Side-chain replacements in an antibody Fv against a DUF3553 protein

The target, a DUF3553 domain-containing protein from a Deltaproteobacteria bacterium: MLDRSLGGIRCLTVRRIAHHGGYLPGKLGGTIRYTTENLGRTLVRVDFDSGESLMVLPDDVILDADPEHNVGDGA

The starting Fv: VH: QVQLVQSGAEVKKPGSSVKVSCKASGGTFTDFRYHWVRQAPGQGLEWIGRIDPEDGDTNYNQKFKGRATITADKSTSTAYMELSSLRSEDTAVYYCARGKYSTPGFLHYWGQGTLVTVSS VL: QIQLTQSPSSLSASVGDRVTITCSASSSVRLMYWYQQKPGKAPKAWIYYTPLLESGVPSRFSGSGSGTDYTLTISSLQPEDFATYYCQQYSSGLWTFGGGTKVEIK

The site includes a helical turn at Pro58 and Asp59, a strand carrying Ile62 and Leu63, and a loop bearing Asp64 and Asp66. Binder residues are always marked VH or VL, unmarked residues are the target's, and numbering is sequential along each chain. Structures and outcomes alike are computed, not measured: each effect comes from comparing predicted interfaces.

1. Do VH p.Thr103Arg and VL p.Arg30Lys reduce affinity for the target? Result: No, predicted affinity increases, and both are kept. In CDR-H3, VH Thr103 only grazes Asp64, whereas arginine forms a salt bridge with Asp59. In CDR-L1, lysine trades hydrogen bonds to the Arg10 and Leu63 backbone for packing against Ile9 and a salt bridge with Asp64. The charge pairs plausibly help, but the pose also shifts and several other contacts with Asp64 vanish, so neither replacement earns separate credit.

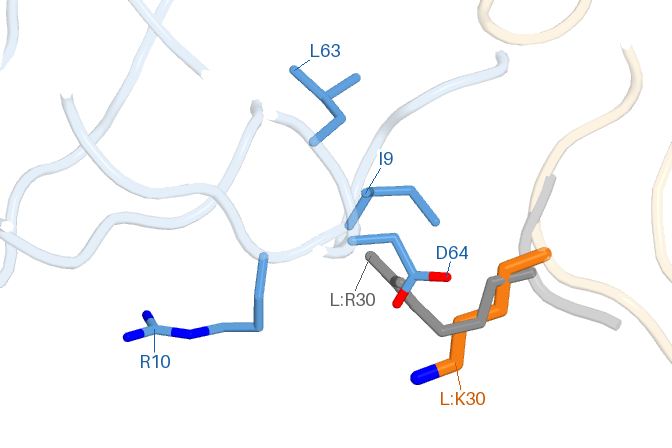
VL p.Arg30Lys near Ile9, Arg10, Leu63 and Asp64, with the old side chain gray, the new one orange and target residues blue. Dashes in these pictures mark polar contacts in a single prediction; a bond that most other predictions lack is treated as absent in the text.

2. What is the expected effect of VL p.Leu52His with VL p.Tyr90Phe? Result: Binding is expected to diminish greatly, and neither is kept. VL Leu52 in CDR-L2 rests against Thr42 and Pro58, while VL Tyr90 in CDR-L3 merely brushes Leu63, Asp64 and Asn70. The variant cannot be placed reliably on the target. Polar histidine may suit the leucine's patch poorly, but there are no dependable new contacts to confirm this.

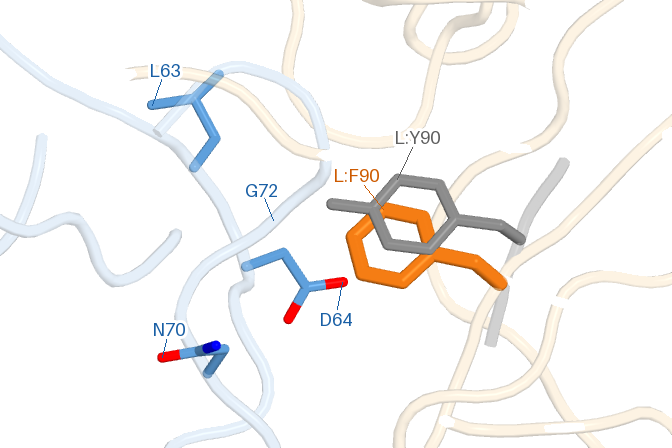
VL p.Tyr90Phe with target Leu63, Asp64, Asn70 and Gly72.

3. Could VH p.Gly105Tyr boost binding? Result: Yes, a large boost is predicted, and this becomes the best design so far. The CDR-H3 glycine makes no lasting contact. Tyrosine lies against Ile62 and Ala65 and hydrogen-bonds to His69 and the Asp66 backbone, while VH Ser102 gains contact with Val14. The ring probably fills unused space and brings its hydroxyl within reach of the loop.

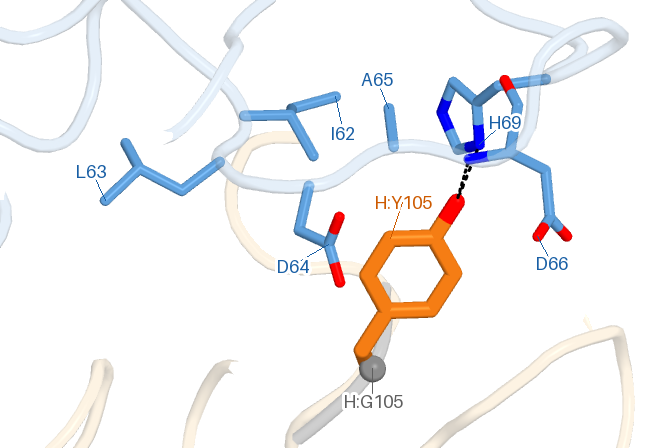
VH p.Gly105Tyr with target Ile62, Ala65, Asp66 and His69.

4. Is binding preserved, improved or reduced following VH p.Tyr101Leu and VH p.Tyr105Asn? Result: Reduced, in the prediction, so both tyrosines stay. VH Tyr101 in CDR-H3 contacts Val14 and Val71 and hydrogen-bonds to the Gly72 backbone; leucine just skims Ile62. Asparagine gives up the packing and hydrogen bonds of VH Tyr105 and hardly reaches Asp64. The smaller side chains seem to leave surface uncovered, though their shares of the loss are unresolved.

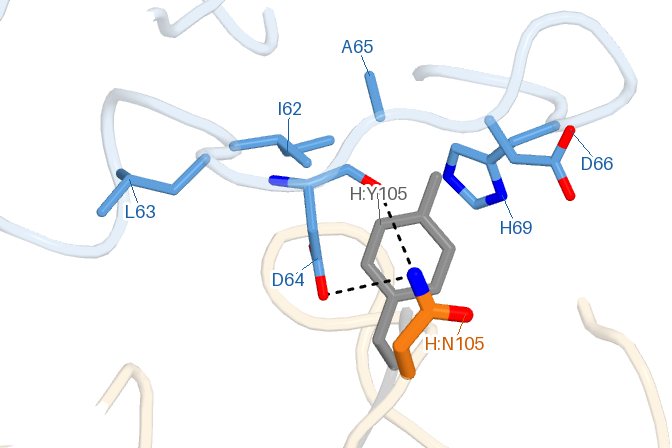
VH p.Tyr105Asn with target Ile62, Asp64, Ala65, Asp66 and His69.

5. Do VL p.Pro51Lys and VL p.Tyr90Lys reduce affinity? Result: No, modelled affinity rises, and both are carried forward. The CDR-L2 proline touches only Leu6; lysine keeps that contact and adds a salt bridge with Asp3 and a hydrogen bond to Thr35. VL Tyr90, by now hydrogen-bonded to Asp66, gives way to a lysine that pairs with both Asp64 and Asp66 and bonds to the Asp64 backbone. Positive charge appears to suit these acidic patches, although either replacement could supply most of the gain.

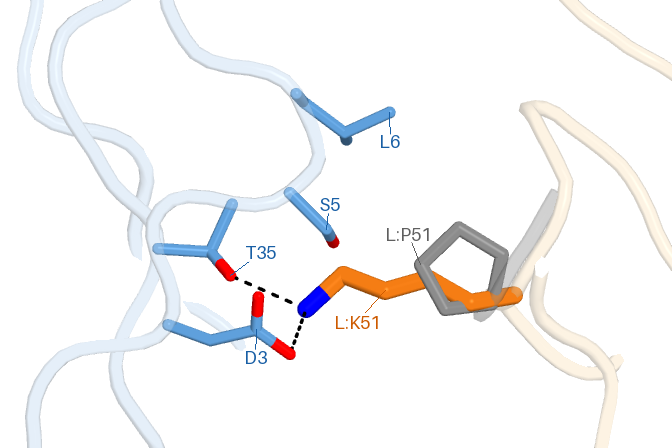
VL p.Pro51Lys with target Asp3, Ser5, Leu6 and Thr35.

6. What effect should VH p.Asn59His have on binding? Result: Essentially none is expected, and the asparagine stays. This CDR-H2 position goes from no consistent contact to a glancing one with Glu68. It probably lies too far out for this exchange to matter.

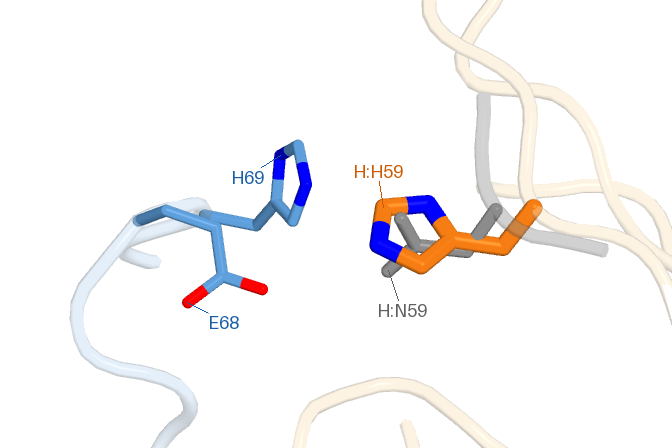
VH p.Asn59His with target Glu68 and His69.

7. Could VH p.Ser102Trp strengthen binding? Result: No, predicted binding stays about level, and serine is retained. Both side chains at this CDR-H3 position lie against Val14 and Asp59 and hydrogen-bond to Asp59. There seems to be room for the large indole, but it finds no new partner.

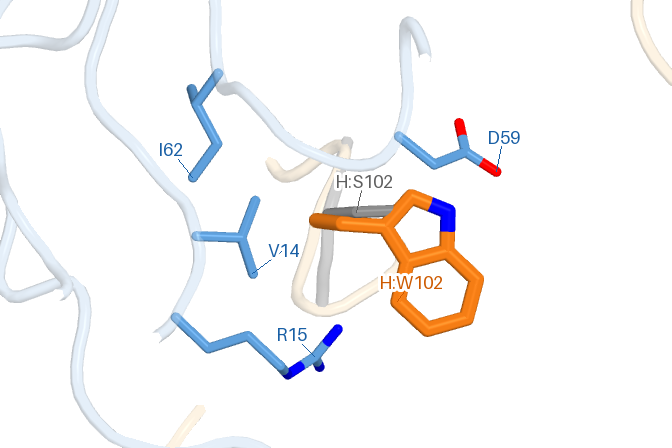
VH p.Ser102Trp with target Val14, Arg15, Asp59 and Ile62.

8. Is binding preserved, improved or reduced after VH p.Tyr105Asn and VL p.Lys90Tyr? Result: Computed binding is reduced, and the pair is dropped. Asparagine loses the tyrosine's hold on Ile62, Ala65 and Asp66. Restoring VL Tyr90 turns salt bridges with Asp64 and Asp66 into faint contacts. Both replacements withdraw from the same stretch of target, so both may contribute.

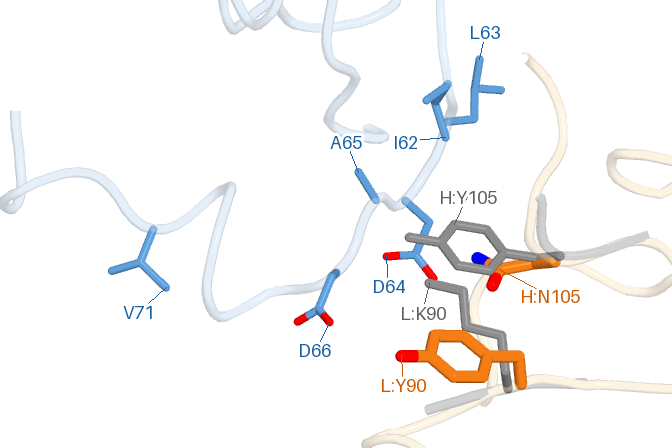
VH p.Tyr105Asn and VL p.Lys90Tyr with target Ile62 through Asp66 and Val71.

9. Does VH p.Pro104Tyr reduce affinity? Result: Yes, predicted affinity decreases, so proline remains. Either residue packs against Ile62, but in the variant VH Tyr101 loses its packing and backbone hydrogen bond with Gly72. Proline restricts the backbone and may hold CDR-H3 in a useful shape, or the bulkier ring may displace its neighbours.

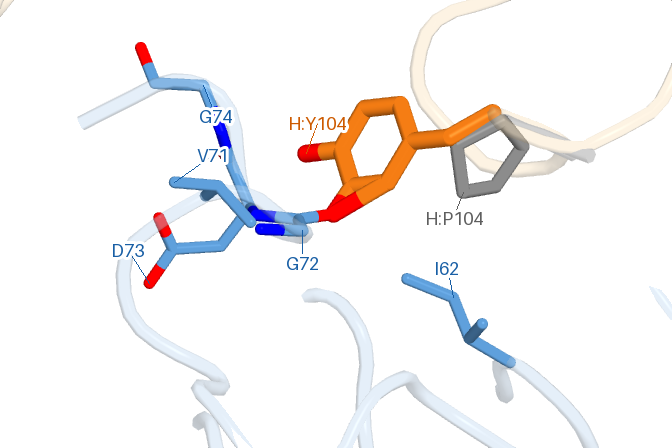
VH p.Pro104Tyr with target Ile62 and Val71 through Gly74.

10. What is the expected effect of VH p.Tyr101His with VH p.Tyr105Lys? Result: Binding is expected to diminish, and neither is adopted. Histidine gives up the tyrosine's contacts with Val14, Gly72, Gly74 and Ala75. Lysine exchanges ring packing for salt bridges with Asp64 and Asp66, but VH Arg33 loses its bridge to Asp66, and VL Lys90 its bridge to Asp64. The added charge may simply compete for aspartates that already have partners.

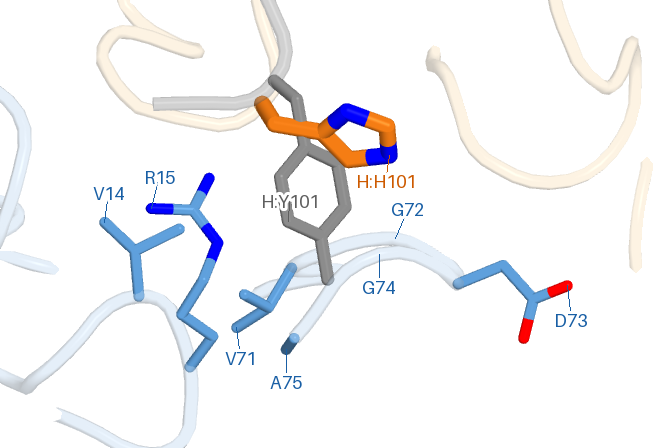
VH p.Tyr101His with target Val14, Arg15 and Val71 through Ala75.

11. Could VH p.Arg50Ser and VL p.Gly93Pro boost binding? Result: No, modelled binding stays roughly level, and the best design so far stands. Neither arginine nor serine at this CDR-H2 position steadily engages the target, and the CDR-L3 glycine has only a marginal contact with Asp66 to lose. Elsewhere, VH Arg33 loses its salt bridge with Asp66 and VH Tyr101 lets go of Gly72. The contacts do not explain why this costs so little, and they caution against blaming Gly72 alone in variant 9.

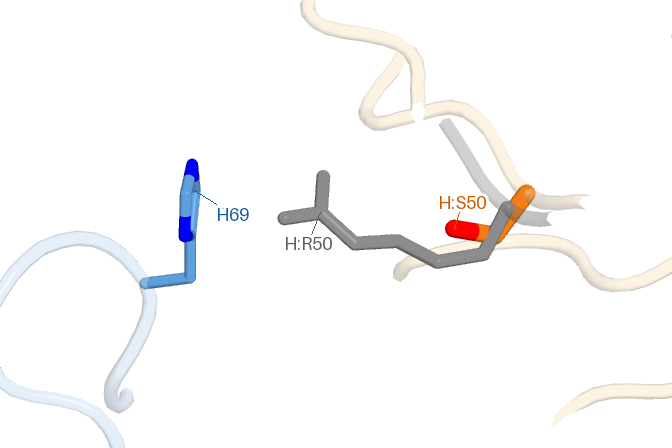
VH p.Arg50Ser with target His69.

12. Is binding preserved, improved or reduced following VL p.Tyr49Phe? Result: Sharply reduced, as modelled, so tyrosine stays. This CDR-L2 tyrosine sits against Leu63 and hydrogen-bonds to its backbone. Phenylalanine lacks that bond, though it touches Leu6, Ile9, Ile32, Leu63 and Asp64. Meanwhile VH Ser102 leaves Val14, VH Tyr105 leaves Ile62, and VL Lys90 loses its bridge to Asp66. Only a hydroxyl has been removed, suggesting that its bond to the strand aligns the wider interface in a way extra nonpolar contact cannot.

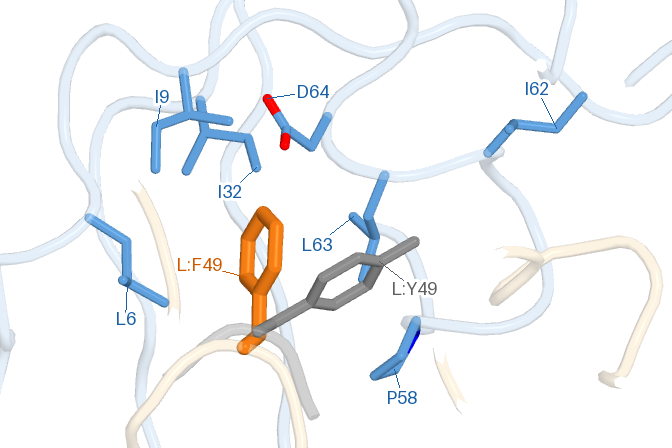
VL p.Tyr49Phe with target Leu6, Ile9, Ile32, Leu63 and Asp64.

13. Do VH p.Tyr101Leu and VL p.Lys30Arg reduce affinity? Result: No, predicted affinity seems steady, and neither is carried forward. Leucine loses the tyrosine's contacts with the target's C-terminal tail and only grazes Val14 and Ile62. VL Lys30 at this stage merely lies against Asp64, whereas arginine forms a salt bridge with it; VH Arg33 also gains one with Glu68. These gains may offset the missing ring, or VH Tyr101 may matter less than its contacts suggest.

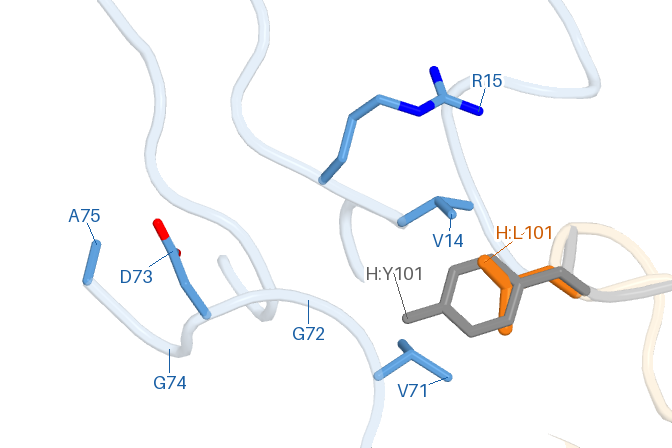
VH p.Tyr101Leu with target Val14, Arg15 and Val71 through Ala75.

14. What effect is expected from VL p.Tyr49Arg with VL p.Leu52Thr? Result: Binding is expected to fall steeply, and both are discarded. The original CDR-L2 residues provide the Leu63 backbone bond and the packing against Thr42 and Pro58. No trustworthy arrangement emerges for the variant, so its contacts are unknown. A charged arginine and a short, polar threonine presumably fit this largely nonpolar surface poorly, in keeping with variants 2 and 12.

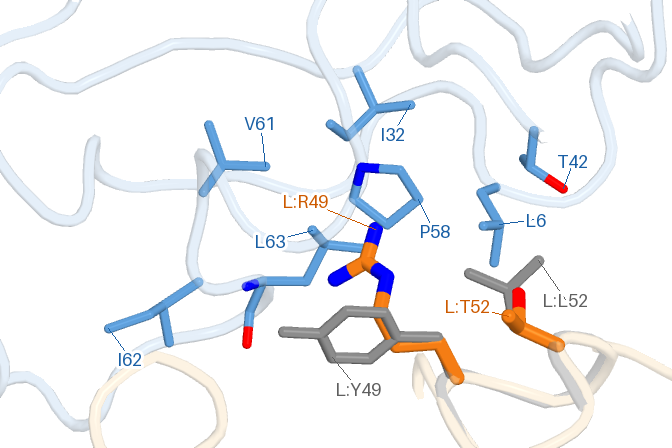
VL p.Tyr49Arg and VL p.Leu52Thr, laid onto the earlier design's pose, with target Thr42, Pro58 and Leu63.

15. Could VH p.Tyr105Phe and VL p.Tyr48Ile boost binding? Result: No, a large reduction is predicted, and neither is kept. Phenylalanine still covers Ile62, Ala65 and Asp66 but loses the Asp66 backbone bond. The framework residue VL Tyr48 scarcely reaches Pro58, and isoleucine makes no stable contact. VL Lys30 gains Ile9, but VL Leu52 parts from Thr42 and VL Lys90 loses its Asp66 bridge. The cause could be the missing hydroxyl, weaker support for CDR-L2, or both.

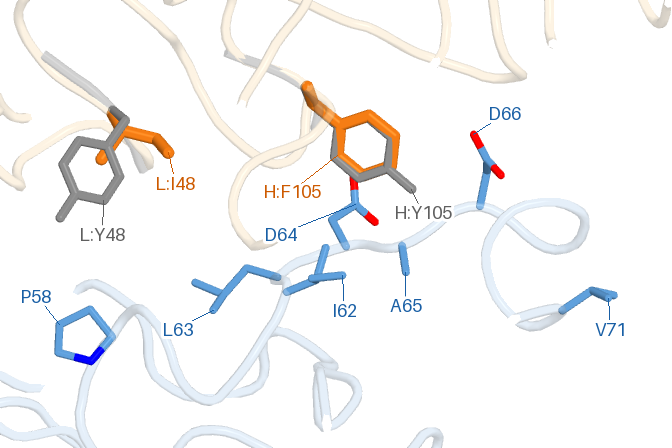
VH p.Tyr105Phe and VL p.Tyr48Ile with target Pro58, Ile62, Ala65 and Asp66.

The best design overall is variant 5, which carries VH p.Thr103Arg, VH p.Gly105Tyr, VL p.Arg30Lys, VL p.Pro51Lys and VL p.Tyr90Lys. Its interface is modelled with confidence, and it is predicted to bind far better than the starting Fv.

Its sequence: VH: QVQLVQSGAEVKKPGSSVKVSCKASGGTFTDFRYHWVRQAPGQGLEWIGRIDPEDGDTNYNQKFKGRATITADKSTSTAYMELSSLRSEDTAVYYCARGKYSRPYFLHYWGQGTLVTVSS VL: QIQLTQSPSSLSASVGDRVTITCSASSSVKLMYWYQQKPGKAPKAWIYYTKLLESGVPSRFSGSGSGTDYTLTISSLQPEDFATYYCQQKSSGLWTFGGGTKVEIK

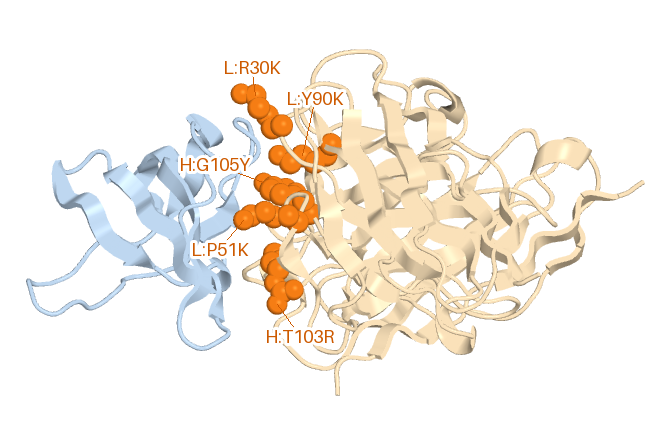
The whole final complex, with the target pale blue, the binder pale orange and side chains that differ from the start as orange spheres.

Against this target, the predictions favor tyrosines that combine packing with a hydrogen bond to the backbone: VL Tyr49 at Leu63, and VH Tyr105 across Ile62, Ala65 and Asp66. Single replacements support both, and also support keeping VH Pro104 against Ile62.

Around these, the predictions favor long, basic side chains facing the aspartates: VH Arg103 at Asp59, VL Lys51 at Asp3, VL Lys90 at Asp64 and Asp66, and lysine or arginine at VL position 30 beside Asp64. They also lean toward keeping nonpolar VL Leu52 on Thr42 and Pro58, with VL Tyr48 nearby. All of these preferences rest on paired replacements and are less certain individually.

They disfavor removing the hydroxyl of VL Tyr49, exchanging VH Pro104 for a bulky ring and, more tentatively, giving up VH Tyr105 or crowding more positive charge onto aspartates that are already paired. A larger side chain that finds no real new partner, as at VH positions 59 and 102, brings no predicted gain.